Researcher: An aspartate stands out on our target, a DUF1573 domain-containing protein from Siphonobacter, because it meets both a tyrosine and an arginine of the starting antibody Fv.

The target is: MKSKFVVGLLCWGLLFSCNTGKQETTTTDDPTKFPILKFDQPEVDLGKVTEGDTLLHRFAFKNTGNAPLVIQSASASCGCTVPVIPLKPIAPGDTSSLLVKFNSKNKVGANTKTVTVVSNTKPETTTVAFRVEVLETSTH

The starting Fv is: VH: QVQLVQSGAEVKKPGASVKVSCKAFGYSLLGYDIHWVRQAPGQGLEWVGWINFKKGETRYAQKFQGRVTMTRDTSISTAYMELSRLRSDDTAVYYCARTPAVSPDAMKSWGQGTMVTVSS VL: DIQMTQSPSSVSASVGDRVTIACQASQYLEYSLNWYQQRPGKAPQLLIYAEIFLDSGVPSRFSGSGSGTDFTLTINSLQPEDFATYYCQQDLDTPWTFGGGTKLEIK

Modeller: That is target Asp53. All structures and binding outcomes here are computed, not measured. Numbering is sequential along each chain, and each variant is compared with the template, the best design so far.

Researcher: Heavy-chain Asn52, in CDR-H2, has no stable target contact. Does N52D hurt or help predicted binding?

Modeller: It helps, and becomes the template. Asp52 makes no stable contact either, but the pose shifts: light-chain Ile52 reaches target Val84, and heavy-chain Val102 leaves target Leu46. The contacts don't clearly explain the gain.

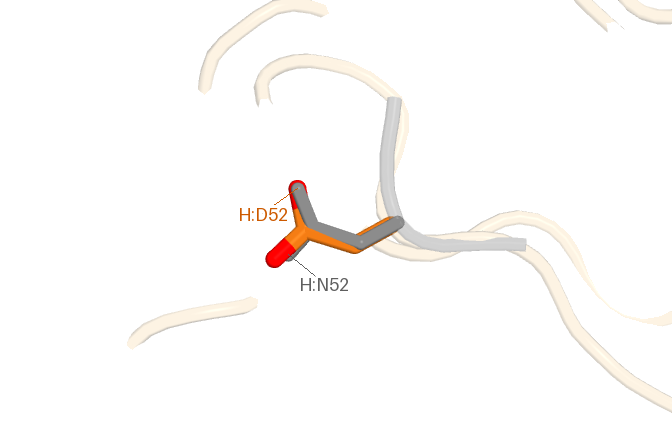
Heavy-chain N52D, with the old binder overlaid on the new pose, shows the old side chain gray and the new orange, with no target residue (otherwise blue) near enough to draw. Each close-up shows one of several predicted models, with close polar atoms joined by dashes; the text follows the consensus of the predictions, so the two can differ.

Researcher: Heavy-chain Lys54, in CDR-H2, lacks a steady partner, while light-chain Ile52, in CDR-L2, touches target Val84. Is modelled binding lower or higher after K54E/I52M?

Modeller: Higher, so both are kept. Glu54 forms a salt bridge with target Lys48, Met52 has no lasting contact, and a shifted pose brings CDR-H1 against target Thr50 and Ser138. Charge pairing may contribute, but neither mutation is tested alone.

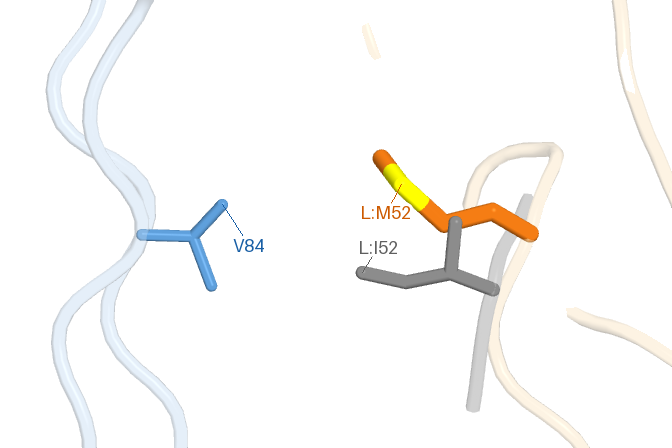
Light-chain I52M is shown beside target Val84.

Researcher: Heavy-chain Ala101, in CDR-H3, has no consistent contact, and light-chain Leu92, in CDR-L3, grazes target Arg58. True or false: A101Y/L92Q would boost predicted affinity.

Modeller: False; it is predicted to fall sharply, and the template stands. No reliable pose emerges. Tyrosine may be too bulky there, but either mutation could be responsible.

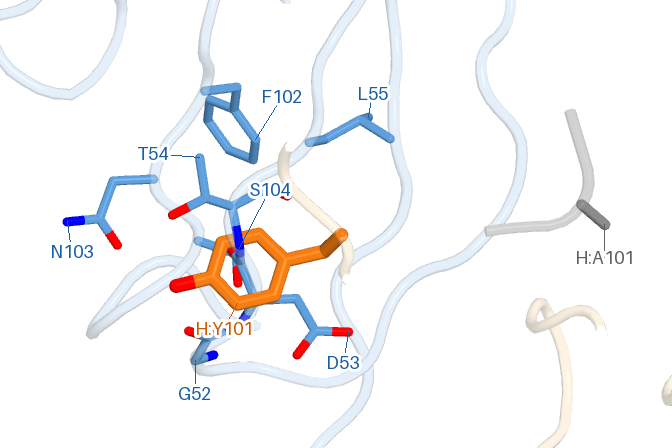
Heavy-chain A101Y is overlaid on the earlier pose, near target residues including Asp53, Leu55 and Phe102.

Researcher: Light-chain Ala50, in CDR-L2, brushes target Leu56 and Leu99. Does A50N hurt or help?

Modeller: It hurts predicted binding badly and is dropped. Asn50 rests against Leu56, where a polar amide probably loses water without gaining hydrogen bonds.

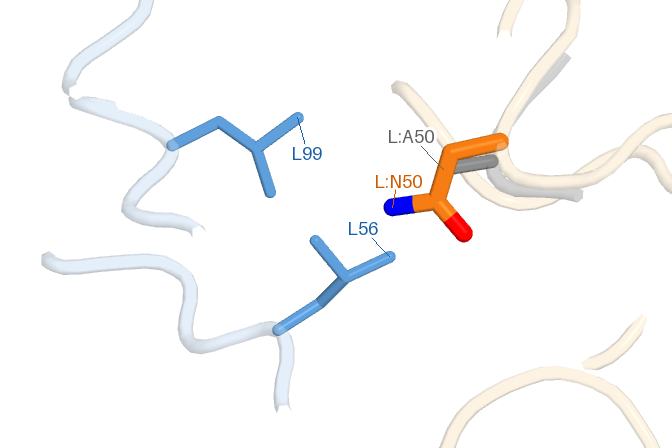
Light-chain A50N is shown with target Leu56 and Leu99.

Researcher: Heavy-chain Tyr32, in CDR-H1, lies against target Val49, Thr50 and Asp53, hydrogen-bonding to Asp53 and the Thr50 backbone. Light-chain Asp93, in CDR-L3, has no regular partner. Is binding lower or higher after Y32N/D93S?

Modeller: Lower in the prediction, so neither is kept. Asn32 only hydrogen-bonds to Thr50, Ser93 finds no partner, and the pose moves. Lost aromatic packing is a plausible cause, though not isolated here.

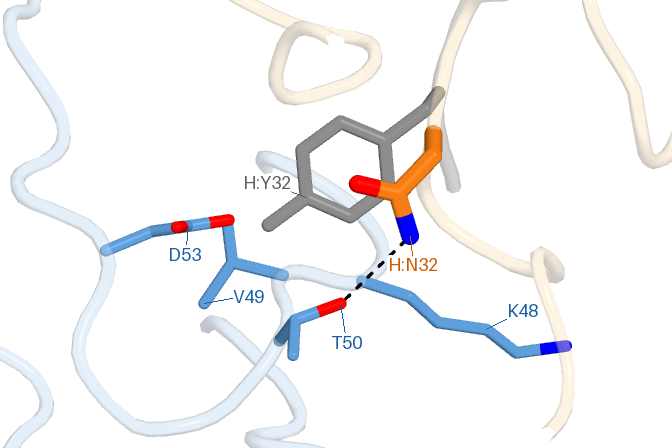
Heavy-chain Y32N is shown with target Lys48, Val49, Thr50 and Asp53.

Researcher: Heavy-chain Asp105, in CDR-H3, sits against target Leu56. True or false: D105T would boost affinity.

Modeller: False; computed affinity stays about level, and the template keeps aspartate. Threonine also touches Leu56, suggesting that this contact needs no charge.

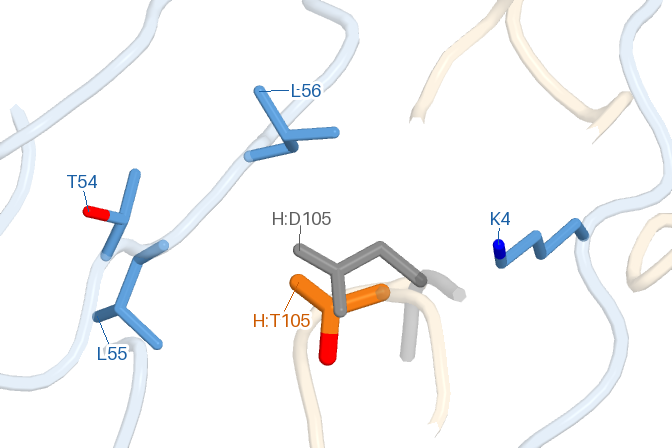
Heavy-chain D105T is shown with target Lys4, Thr54, Leu55 and Leu56.

Researcher: Heavy-chain Ser103, in CDR-H3, hydrogen-bonds to target His57 and the Leu56 backbone. Light-chain Tyr31, in CDR-L1, leans on target Arg58 and Leu99. Does S103V/Y31N hurt or help?

Modeller: It hurts modelled binding greatly, and both are discarded. Val103 touches target Leu46 instead, and Asn31 retains only Leu99. Losing the serine hydroxyl, the aromatic ring or both could explain it.

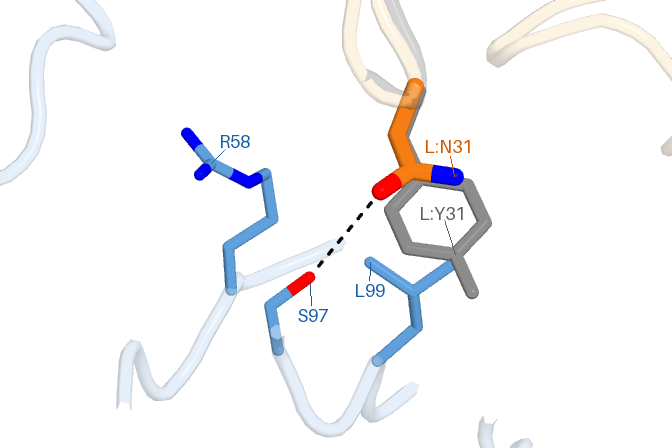
Light-chain Y31N is shown with target Arg58, Ser97 and Leu99.

Researcher: Heavy-chain Gly31, in CDR-H1, only just reaches target Lys48. Is binding lower or higher after G31L?

Modeller: Predicted binding is higher, making this the template. Leu31 nestles against target Lys48, Val49 and His140. It probably fills space that glycine leaves empty, outweighing the loss of some neighbouring CDR-H1 contacts.

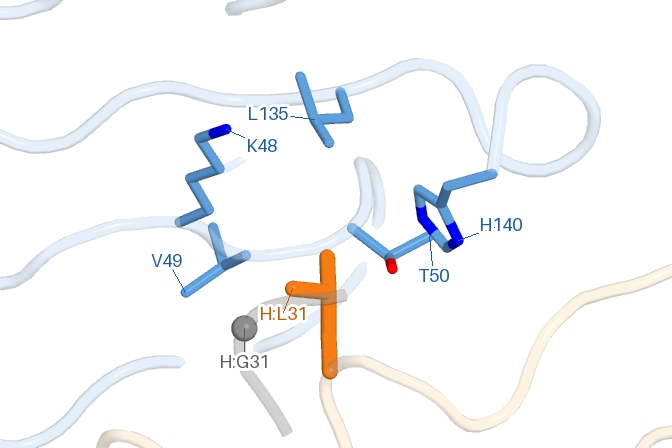
Heavy-chain G31L is shown with target Lys48, Val49, Thr50, Leu135 and His140.

Researcher: Light-chain Leu92 now touches target Lys4. True or false: L92Y would boost affinity.

Modeller: False; expected affinity is essentially unchanged, so leucine stays. Tyr92 meets target Phe5 instead, apparently an even trade.

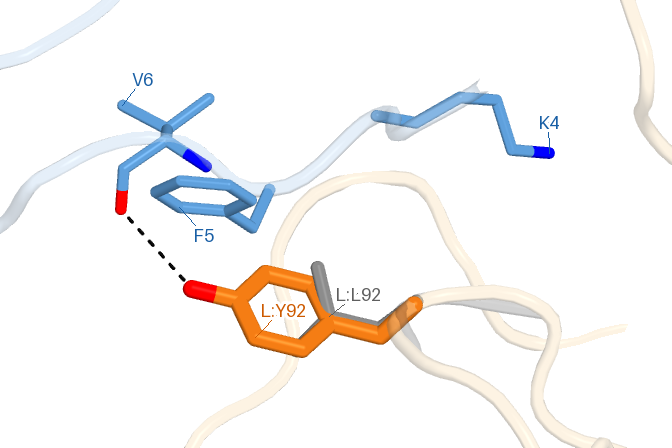
Light-chain L92Y is shown with target Lys4, Phe5 and Val6.

Researcher: Light-chain Asp93 now rests on target Phe5. Does D93N hurt or help predicted binding?

Modeller: Neither, and it is not adopted. Asn93 has no persistent contact, so the charge and the Phe5 contact seem to matter little.

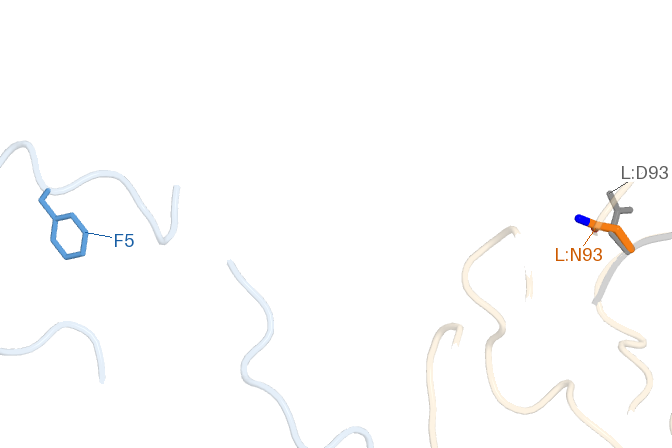
Light-chain D93N is shown beside target Phe5.

Researcher: Heavy-chain Leu31 contacts target Lys48, Val49 and His140. Is binding lower or higher after L31E?

Modeller: Much lower, as modelled, so leucine remains. Glu31 touches only target Leu135 and forms no salt bridge with Lys48. This spot seems to reward nonpolar packing despite the nearby charge.

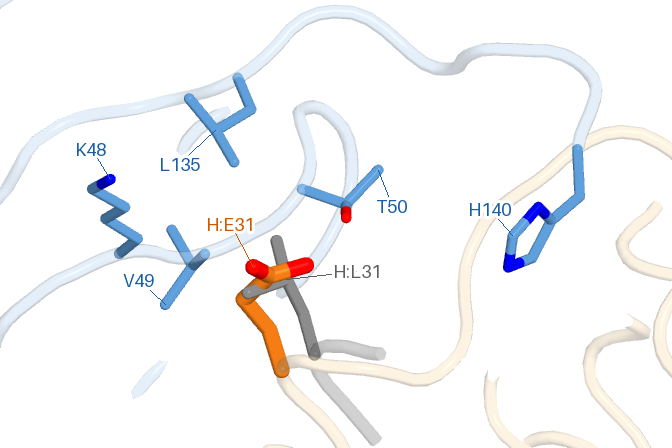
Heavy-chain L31E is shown with target Lys48, Val49, Thr50, Leu135 and His140.

Researcher: Heavy-chain Val102, in CDR-H3, skims target Leu46, Lys48, Val49 and Leu55. Light-chain Glu30, in CDR-L1, hydrogen-bonds to the side chain and backbone of target Ser97. True or false: V102L/E30A would boost affinity.

Modeller: False; predicted affinity drops steeply, and the template holds. The pose shifts, Leu102 contacts Leu55, and Ala30 bonds only through its backbone, to target Arg58. The lost Ser97 bonds may matter, but this pair cannot separate the causes.

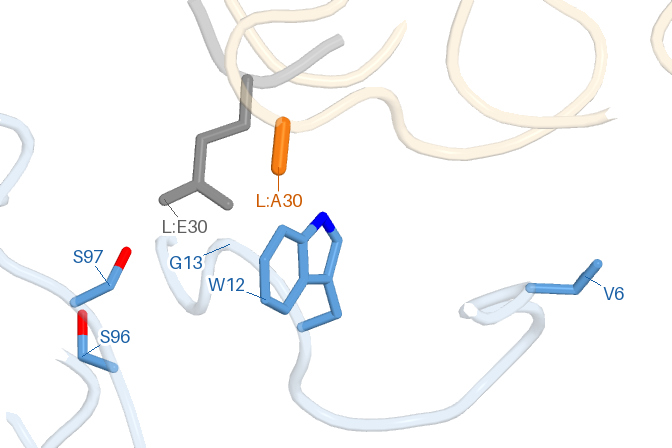
Light-chain E30A in the paired variant is shown with target Val6, Trp12, Gly13, Ser96 and Ser97.

Researcher: Does light-chain E30A alone, replacing that partner of target Ser97, hurt or help?

Modeller: It hurts computed binding severely and is set aside. Again the pose moves and Ala30 has just the backbone bond to target Arg58. This mutation suffices for a large loss, leaving the effect of heavy-chain V102L unknown.

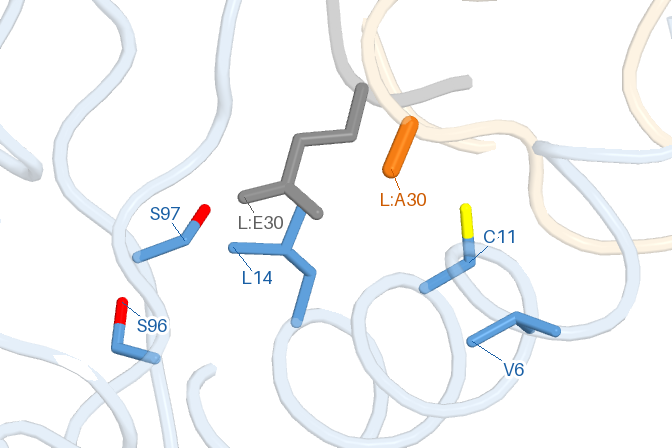
Light-chain E30A alone is shown with target Val6, Cys11, Leu14, Ser96 and Ser97.

Researcher: Is binding lower or higher after light-chain E30L, at the same contact with target Ser97?

Modeller: Predicted binding is lower, though less drastically, and glutamate stays. Leu30 also makes only the backbone bond to target Arg58. Both replacements suggest that the Ser97 hydrogen bonds matter; the contacts don't explain why leucine costs less.

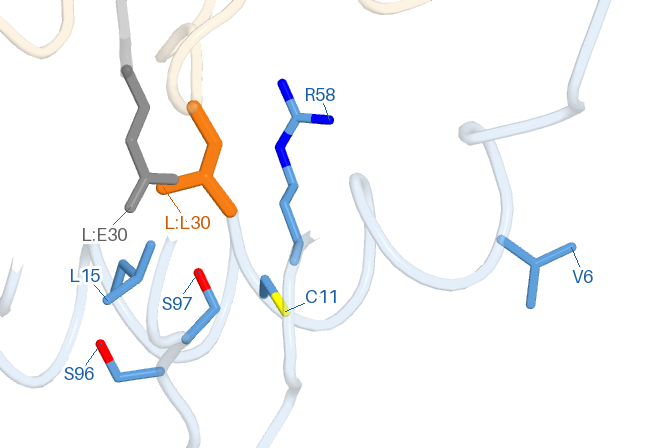
Light-chain E30L is shown with target residues including Arg58, Ser96 and Ser97.

Researcher: Heavy-chain Tyr32 presses against target Asp53 and hydrogen-bonds to it. True or false: Y32L would boost affinity.

Modeller: False; expected affinity falls a long way, so tyrosine is retained. Leu32 holds no stable contact and the pose shifts. Neither leucine nor the earlier asparagine engages Asp53, which suggests a need for both the ring's reach and its hydroxyl.

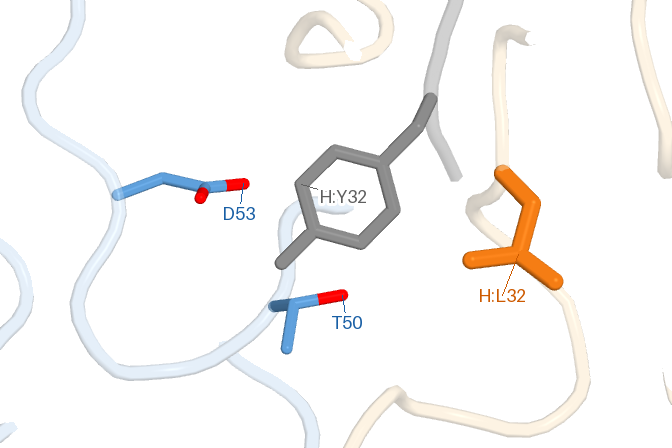
Heavy-chain Y32L is shown with target Thr50 and Asp53.

Researcher: Which design is best overall?

Modeller: The one with heavy-chain G31L/N52D/K54E and light-chain I52M. It is predicted to bind far better than the start, with a confidently modelled interface. Its sequence is: VH: QVQLVQSGAEVKKPGASVKVSCKAFGYSLLLYDIHWVRQAPGQGLEWVGWIDFEKGETRYAQKFQGRVTMTRDTSISTAYMELSRLRSDDTAVYYCARTPAVSPDAMKSWGQGTMVTVSS VL: DIQMTQSPSSVSASVGDRVTIACQASQYLEYSLNWYQQRPGKAPQLLIYAEMFLDSGVPSRFSGSGSGTDFTLTINSLQPEDFATYYCQQDLDTPWTFGGGTKLEIK

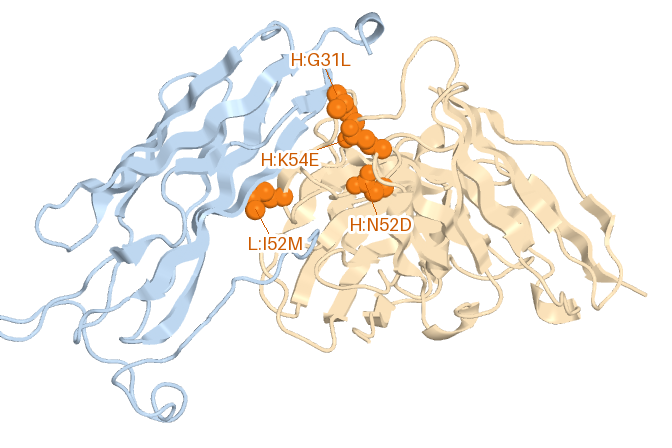
The final complex shows the target pale blue and the binder pale orange, with side chains that differ from the start as orange spheres.

Researcher: What does this target want from a binder?

Modeller: The predictions most clearly favor nonpolar leucine at heavy-chain 31 against target Lys48, Val49 and His140, tyrosine at heavy-chain 32 for target Asp53, hydrogen-bonding glutamate at light-chain 30 for target Ser97, and small alanine at light-chain 50 beside target Leu56.

Less directly, paired mutations support keeping the hydroxyl of heavy-chain Ser103 and the ring of light-chain Tyr31. An acidic CDR-H2 also seems favored: heavy-chain Asp52 ends up in a salt bridge with target Lys2, although the bridge from heavy-chain Glu54 does not persist. Heavy-chain 105 and light-chain 92 and 93 tolerate the single mutations tried, without gain.

The predictions argue against negative charge at heavy-chain 31, a larger polar residue at light-chain 50, possibly bulk at heavy-chain 101, and giving up the hydrogen bonds to target Asp53 and Ser97.